Mutating a nanobody against a VRR-NUC domain-containing protein

The target, a VRR-NUC domain-containing protein: MKETTLEKYLVKEITKLNGLCLKWVAPGTRGVPDRIIIMPEGKTYFVEMKQEKGKLHPLQKYVHRQFENRDHRVYVLWNKEQVNTFIRMVGGTFGD

The starting nanobody, numbered sequentially like the target: EVQLVESGGGLVQAGGSLRLSCVASGIDFRGFQMAWYRQPPGNERDWVATIIGRFEMLADSVKGRFTVSRDNAKNTLYLQMNSLEPEDTATYYCWDWYDDIWGQGTLVTVSS

Predicted starting complex, target first:
């Protein structure tokens, strides 16, 4: 599945869960994750979409490590099975 | 220097179980995304499992039979393989996504 098709699927499914799946930039910092996901009840997630066997650019790898060093996960997804598992995790974190 | 060492492979009869280990050195991989891949004889490497934080993601072909986990104190990634089938025969690799480092692999052979 193409990266852009998989990303559109992610956006659609997050929207169904009353979330925002936004592209974002950080001026002066290249390599931030593709998407910031804002969910109800104050939950925030970061996602990087990749092709299977895709490699991170060195700048992305550096930024991902900076996030991880601060206990912020960057979820790297490259197939639909992974995206569906991520959606179930995120959907399981908001309550009534 | 980052190194990954897989172990726990071997010959097992169909229906059996194995637990693979991947020991990382040179990093504290707590919180990092790690993956298991496998390469059946004469085929390309296929994704098997990923663990992100505490959440496991599994390929459809192994759901319900395999689980992935990690022990951060030991810098060790595990793959518990149950109900093994001959089609699970492959060399199993762990992958440090952040450093793009692969282990040397551990061979699993499932006989009927």
């Amino acid at each position: 599945m193409k990266e852009t098709t998989l990303e559109k699927y992610l956006v659609k499914e997050i929207t169904k869960l009353n979330g925002l799946c936004l592209k974002w930039v950080a001026p002066g910092t290249r390599g931030v994750p593709d998407r910031i996901i804002i969910m109800p009840e104050g939950k925030t997630y970061f996602v990087e979409m990749k092709q299977e066997k895709g490699k991170l650019h060195p700048l992305q790898k550096y930024v991902h490590r900076q996030f991880e060093n601060r206990d912020h996960r960057v979820y790297v997804l490259w197939n639909k099975e992974q995206v569906n598992t991520f959606i179930r995790m995120v959907g399981g974190t908001f309550g009534d | 220097e980052v190194q990954l060492v897989e172990s726990g492979g071997g010959l097992v009869q169909a229906g059996g179980s194995l637990r693979l280990s991947c020991v990382a050195s040179g990093i504290d991989f707590r919180g990092f995304q790690m993956a298991w891949y496998r390469q059946p004889p004469g085929n390309e490497r296929d994704w098997v499992a990923t663990i992100i934080g505490r959440f496991e993601m599994l390929a459809d072909s192994v759901k319900g039979r395999f689980t992935v986990s990690r022990d951060n104190a030991k810098n060790t990634l595990y793959l518990q393989m149950n109900s093994l089938e001959p089609e699970d025969t492959a060399t199993y690799y762990c992958w440090d996504w952040y450093d793009d480092i692969w282990g040397q692999g551990t061979l699993v052979t499932v006989s009927s």

All structures and binding effects here are computed predictions rather than measurements.

The first trial pairs G53→N in CDR2 with D100→T in CDR3, which is predicted to render the binder less potent than the incumbent, our starting design. G53 originally grazes target R73, while D100 forms a salt bridge with target K55. Threonine cannot supply that charge, but the mutant has no reliable pose, so the cause stays open.

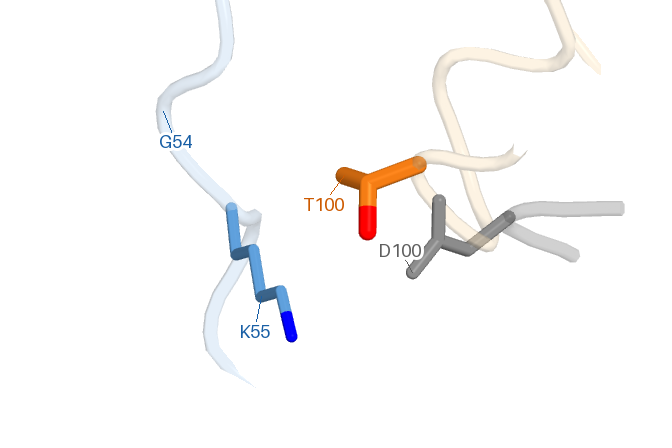
D100→T near target G54 and K55, with the old side chain gray, the new one orange and target residues blue. Throughout, dashed lines are the polar contacts of just the one model drawn; the text counts only contacts that most of the models share.

Predicted affinity after W97→V and Y98→L, both in CDR3, stands above the incumbent's. W97 lay against target L56, H64 and V76, whereas valine rests on target W78. Leucine keeps Y98's packing against target H64 and R65 but gives up its hydrogen bonds to K61 and E68. Binder Y37, W47 and M57 also shed some packing. Smaller aliphatic side chains may seat this loop more comfortably, though neither can be credited alone. Both are carried forward.

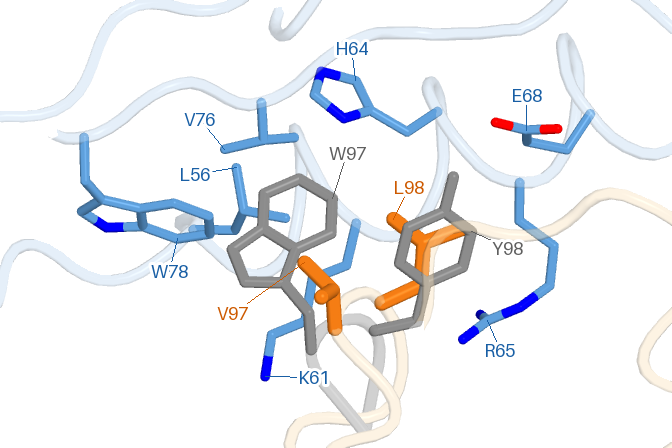
W97→V and Y98→L among target L56, K61, H64, R65, E68, V76 and W78.

With L58→H in CDR2, predicted binding stays put. Either side chain only brushes target T85, and a new salt bridge from binder D60 to target R88 brings no evident benefit. The incumbent stays.

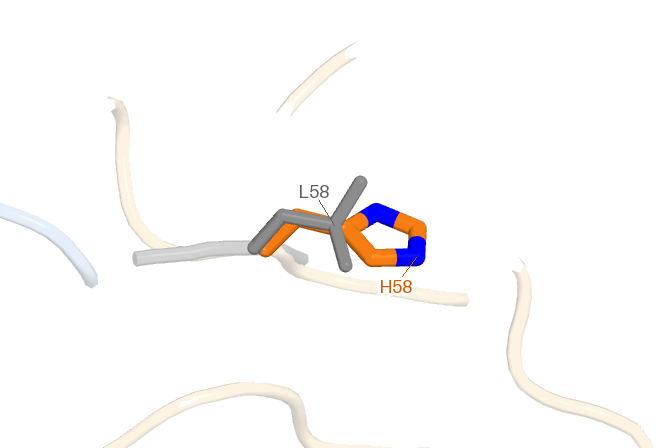
L58→H, with no target residue close enough to draw.

Next come G31→A and F32→D in CDR1: a poorer predicted binder than the incumbent. Alanine loses glycine's faint contact with target E68 and R73. F32 packed against target E68, which aspartate hardly reaches, and placing one acid near another may be unfavorable. The D60 bridge to target R88 appears again, but the pair is dropped.

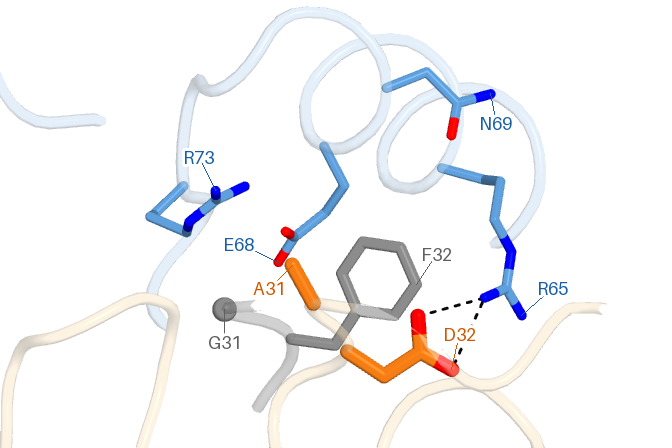
G31→A and F32→D near target R65, E68, N69 and R73.

With I52→L in CDR2, the binder is predicted to bind worse. Both isomers pack against target R73 and Y75, but binder F32 loses its contact with target E68. Moving the side chain's branch point may disturb the neighboring loop, and isoleucine stays.

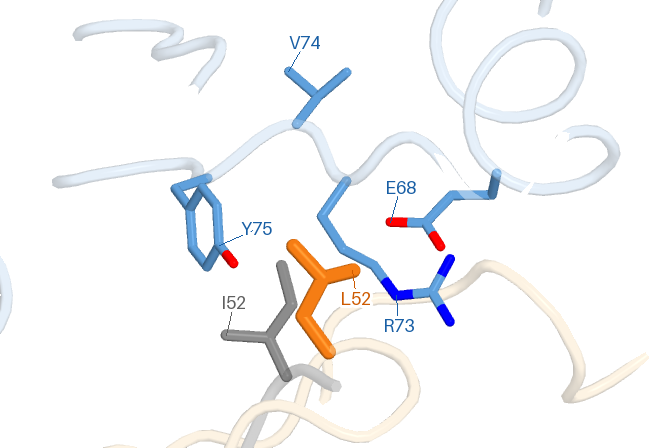
I52→L beside target E68, R73, V74 and Y75.

For G31→A in CDR1 with F55→L in CDR2, the model expects binding to rise sharply. A31 again makes no lasting contact. F55 touched target Y75 and M89, and leucine keeps those while adding T85 and F94. Binder F32 also gains packing on target R73, and framework Y37 packs against and hydrogen-bonds to target W78. Leucine may fit this largely hydrophobic patch better than a flat ring, although alanine could contribute indirectly. The double mutant becomes the incumbent.

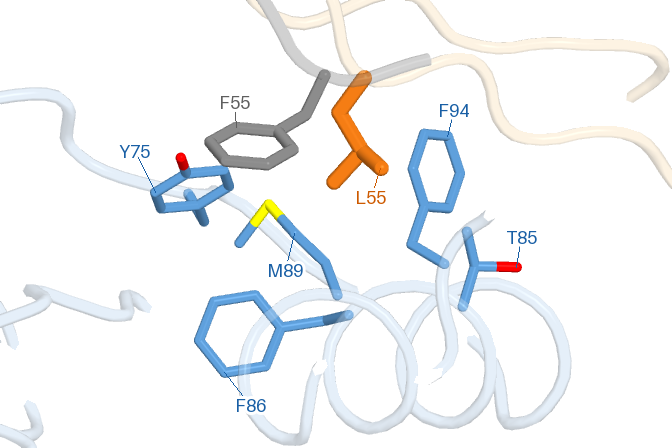
F55→L among target Y75, T85, F86, M89 and F94.

M57→Q in CDR2 with D99→N in CDR3 is expected to render the binder far less potent. In the incumbent, M57 lies across target L77, Q82 and T85, and D99 forms a salt bridge with target R65. The mutations make one site polar and the other neutral, and either could matter. No dependable pose emerges, and neither is kept.

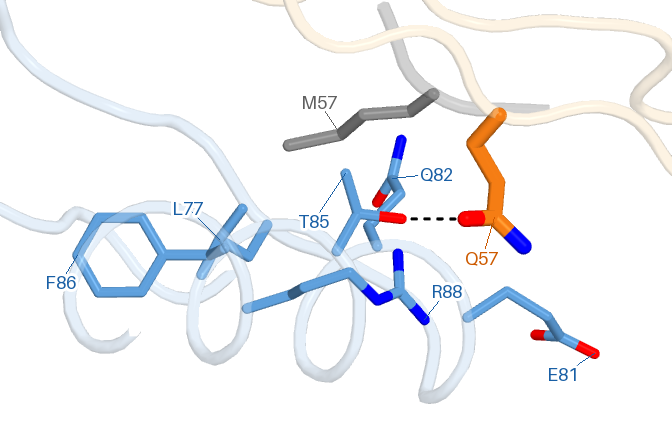
M57→Q near target L77, E81, Q82, T85, F86 and R88.

Predicted affinity after R30→K in CDR1 and L55→F in CDR2 stands far below the incumbent's. R30 only skimmed target R65 and N69, and lysine still skims N69. The restored phenylalanine keeps target Y75 and M89 but loses T85 and F94, which looks like the more consequential change. The pair is discarded.

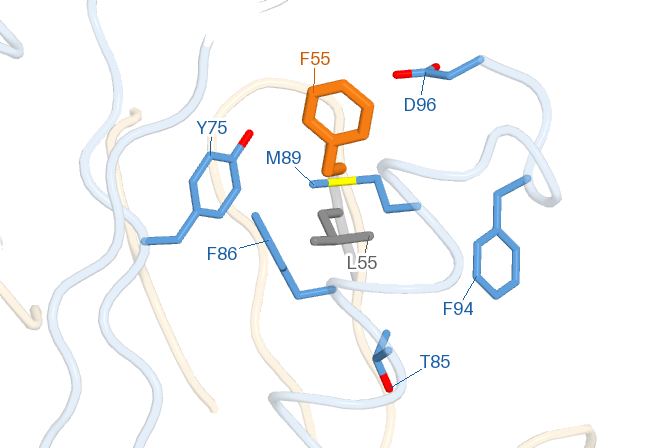
L55→F near target Y75, T85, F86, M89, F94 and D96.

When L55→F comes with D100→T instead, predicted binding goes down steeply. This time the ring holds target M89 and F94 but misses Y75 and T85. Threonine trades the salt bridge with target K55 for a glancing contact with K61. Binder Y37 also loses its hydrogen bond to target W78, and L98 its packing on target K61. Neither reversion is tested alone, but both suggest that leucine covers the patch better, and the incumbent keeps it.

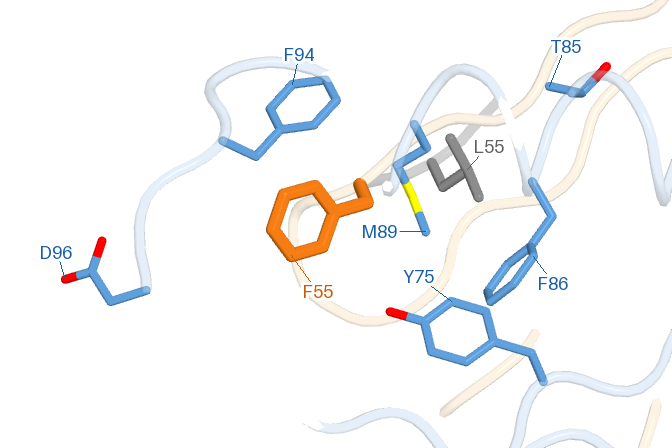
L55→F, from the variant with D100→T, near target Y75, T85, F86, M89, F94 and D96.

Then V97→D in CDR3: predicted to be a far poorer binder than the incumbent. Valine nestles against target V76 and W78, while the aspartate version yields no trustworthy pose. Burying a charge against these nonpolar side chains would probably be costly, so valine stays.

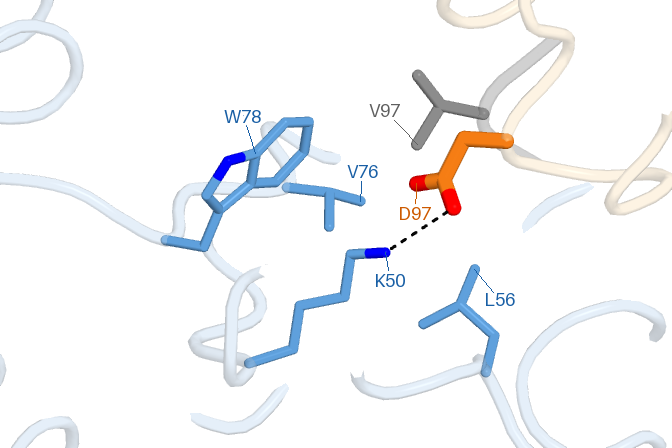
V97→D near target K50, L56, V76 and W78.

With A59→S in CDR2, the binder is expected to bind about the same. Both small residues sit at the fringe of target E81, and binder F32 loses its packing on target R73 without apparent cost. The incumbent is unchanged.

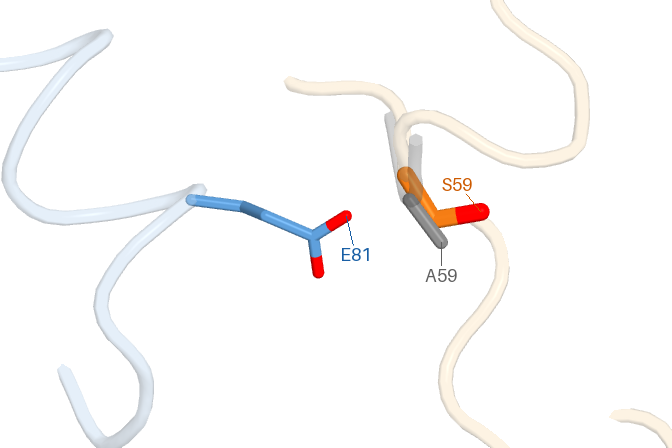
A59→S near target E81.

For G53→R and L58→P in CDR2, the model expects binding to fall. Where glycine grazed target R73, arginine packs against it and forms a salt bridge with target D71, but also brings two positive charges together. Proline just reaches target E81, where L58 had no stable contact, and binder L55 slips off target Y75. Repulsion or a distorted backbone could outweigh the new bridge. Neither mutation is retained.

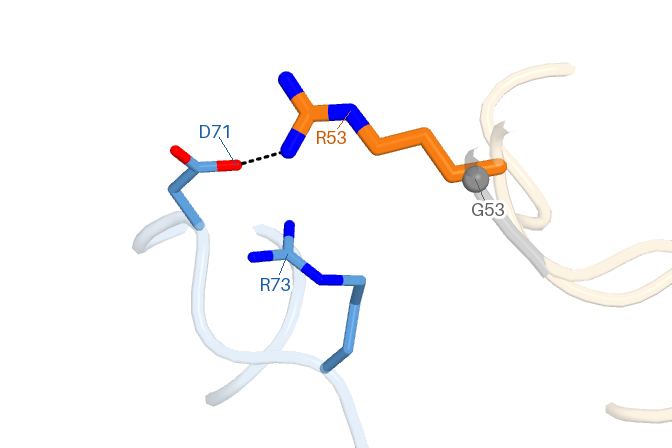
G53→R beside target D71 and R73.

Q33→V in CDR1 with D99→T in CDR3 is predicted to render the binder much less potent. Q33 packs on target V76 and hydrogen-bonds to its backbone, a bond valine's side chain cannot make. Threonine likewise cannot reproduce D99's salt bridge with target R65. The mutant's pose is too uncertain to tell these losses apart, and both original residues stay.

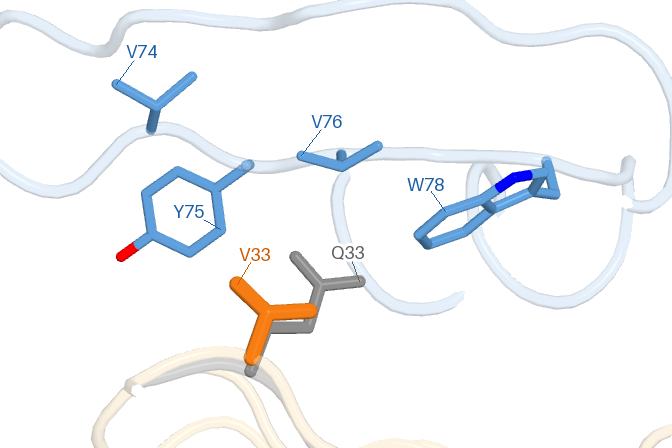
Q33→V near target V74, Y75, V76 and W78.

Predicted affinity after F32→M in CDR1 and I52→F in CDR2 stands far below the incumbent's. F32 rested on target E68 and R73, but methionine finds no steady partner. F52 keeps isoleucine's contact with target Y75 and adds R73, while binder R70 comes close to that same positive residue. Lost CDR1 packing, crowding or repulsion could each contribute, and the pair is set aside.

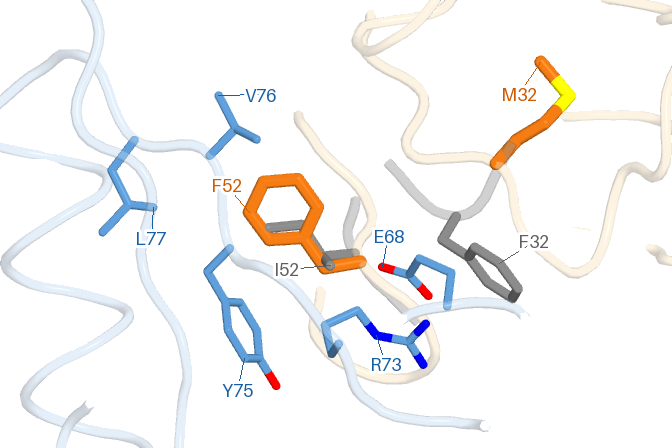
F32→M and I52→F near target E68, R73, Y75, V76 and L77.

With F32→P in CDR1, predicted binding goes up. Proline keeps the packing on target E68 and lets go of R73, while binder R30 gains a backbone hydrogen bond to target R65. Unlike the aspartate and methionine tried here, it stays against E68, and its ring may hold the loop in a useful shape. P32 joins the incumbent.

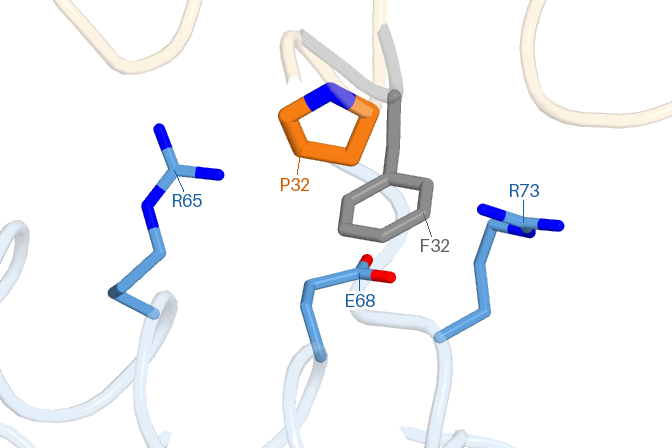
F32→P near target R65, E68 and R73.

Now I52→Y and G53→W in CDR2: expected to be a much poorer binder than the incumbent. Tyrosine keeps isoleucine's packing on target R73 and Y75, adds V74, and hydrogen-bonds to E68 and the V74 backbone. Tryptophan leans on target R73, which glycine only grazed. These richer contacts do not explain the outcome, though two bulky rings might strain the loop. Both are dropped.

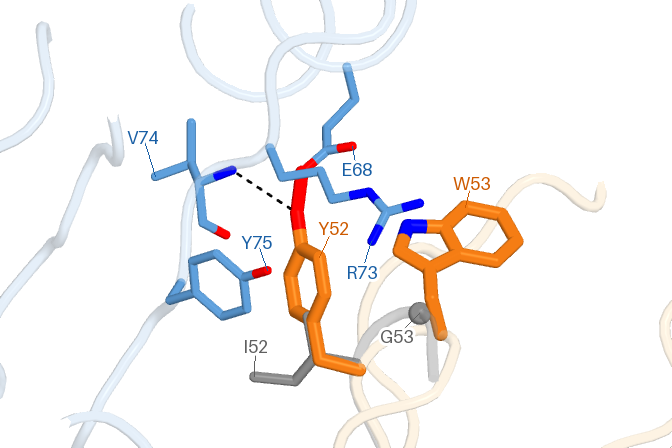
I52→Y and G53→W near target E68, R73, V74 and Y75.

With M57→L in CDR2, the binder is predicted to bind far worse. Leucine still touches target Q82 and T85 but no longer L77. Methionine's long, flexible, nonpolar chain may provide a fit that neither branched leucine nor polar glutamine offers, so it stays.

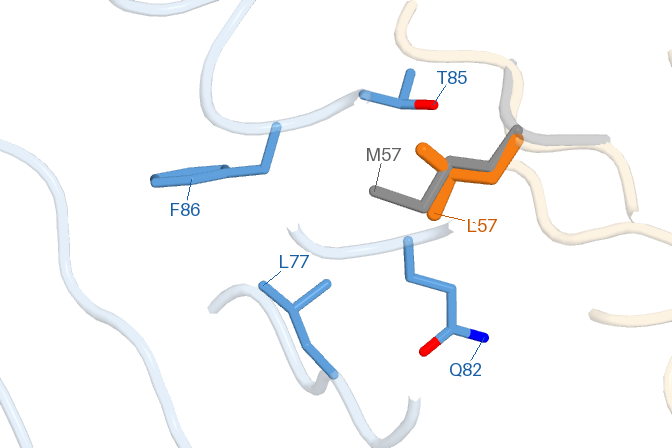
M57→L near target L77, Q82, T85 and F86.

The best design overall carries G31→A, F32→P, F55→L, W97→V and Y98→L. It has a confidently modelled interface and is predicted to bind far better than the start.

Its sequence: EVQLVESGGGLVQAGGSLRLSCVASGIDFRAPQMAWYRQPPGNERDWVATIIGRLEMLADSVKGRFTVSRDNAKNTLYLQMNSLEPEDTATYYCWDVLDDIWGQGTLVTVSS

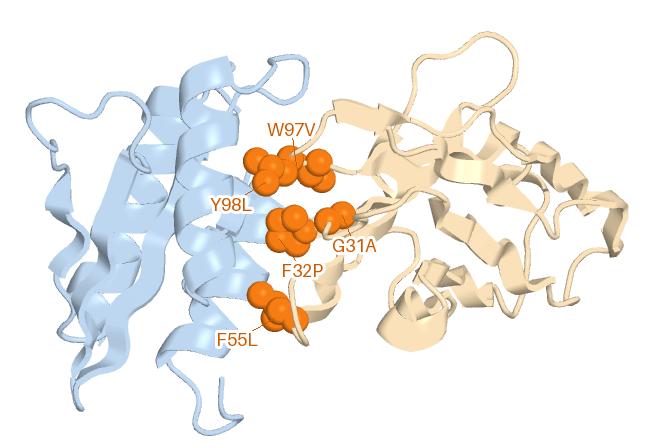
The final complex, with the target pale blue, the binder pale orange and side chains that differ from the start as orange spheres.

Against this target, the predictions favor nonpolar side chains of well-matched shape. On the binder, that means V97 against target V76 and W78, L98 along target K61, H64 and R65, and L55 on target Y75, T85 and M89. It also means I52 against target R73 and Y75, M57 reaching target L77, Q82 and T85, and P32 beside target E68. Binder Y37, W47 and W95, never mutated here, gather around target W78.

The favored designs also keep their polar links: binder Q33 to the backbone of target V76, and binder E44, D99 and D100 to target K53, R65 and K55 respectively. Evidence for these is less direct, since E44 is untested and the others only change in pairs. Binder positions 58 and 59 tolerate histidine and serine without predicted gain.

The predictions argue against aspartate at binder position 97 and against leucine at 52 or 57. From paired mutations, they also caution against aromatic rings at 52 or 55 and against replacing G53. Extra contacts alone do not ensure better predicted binding.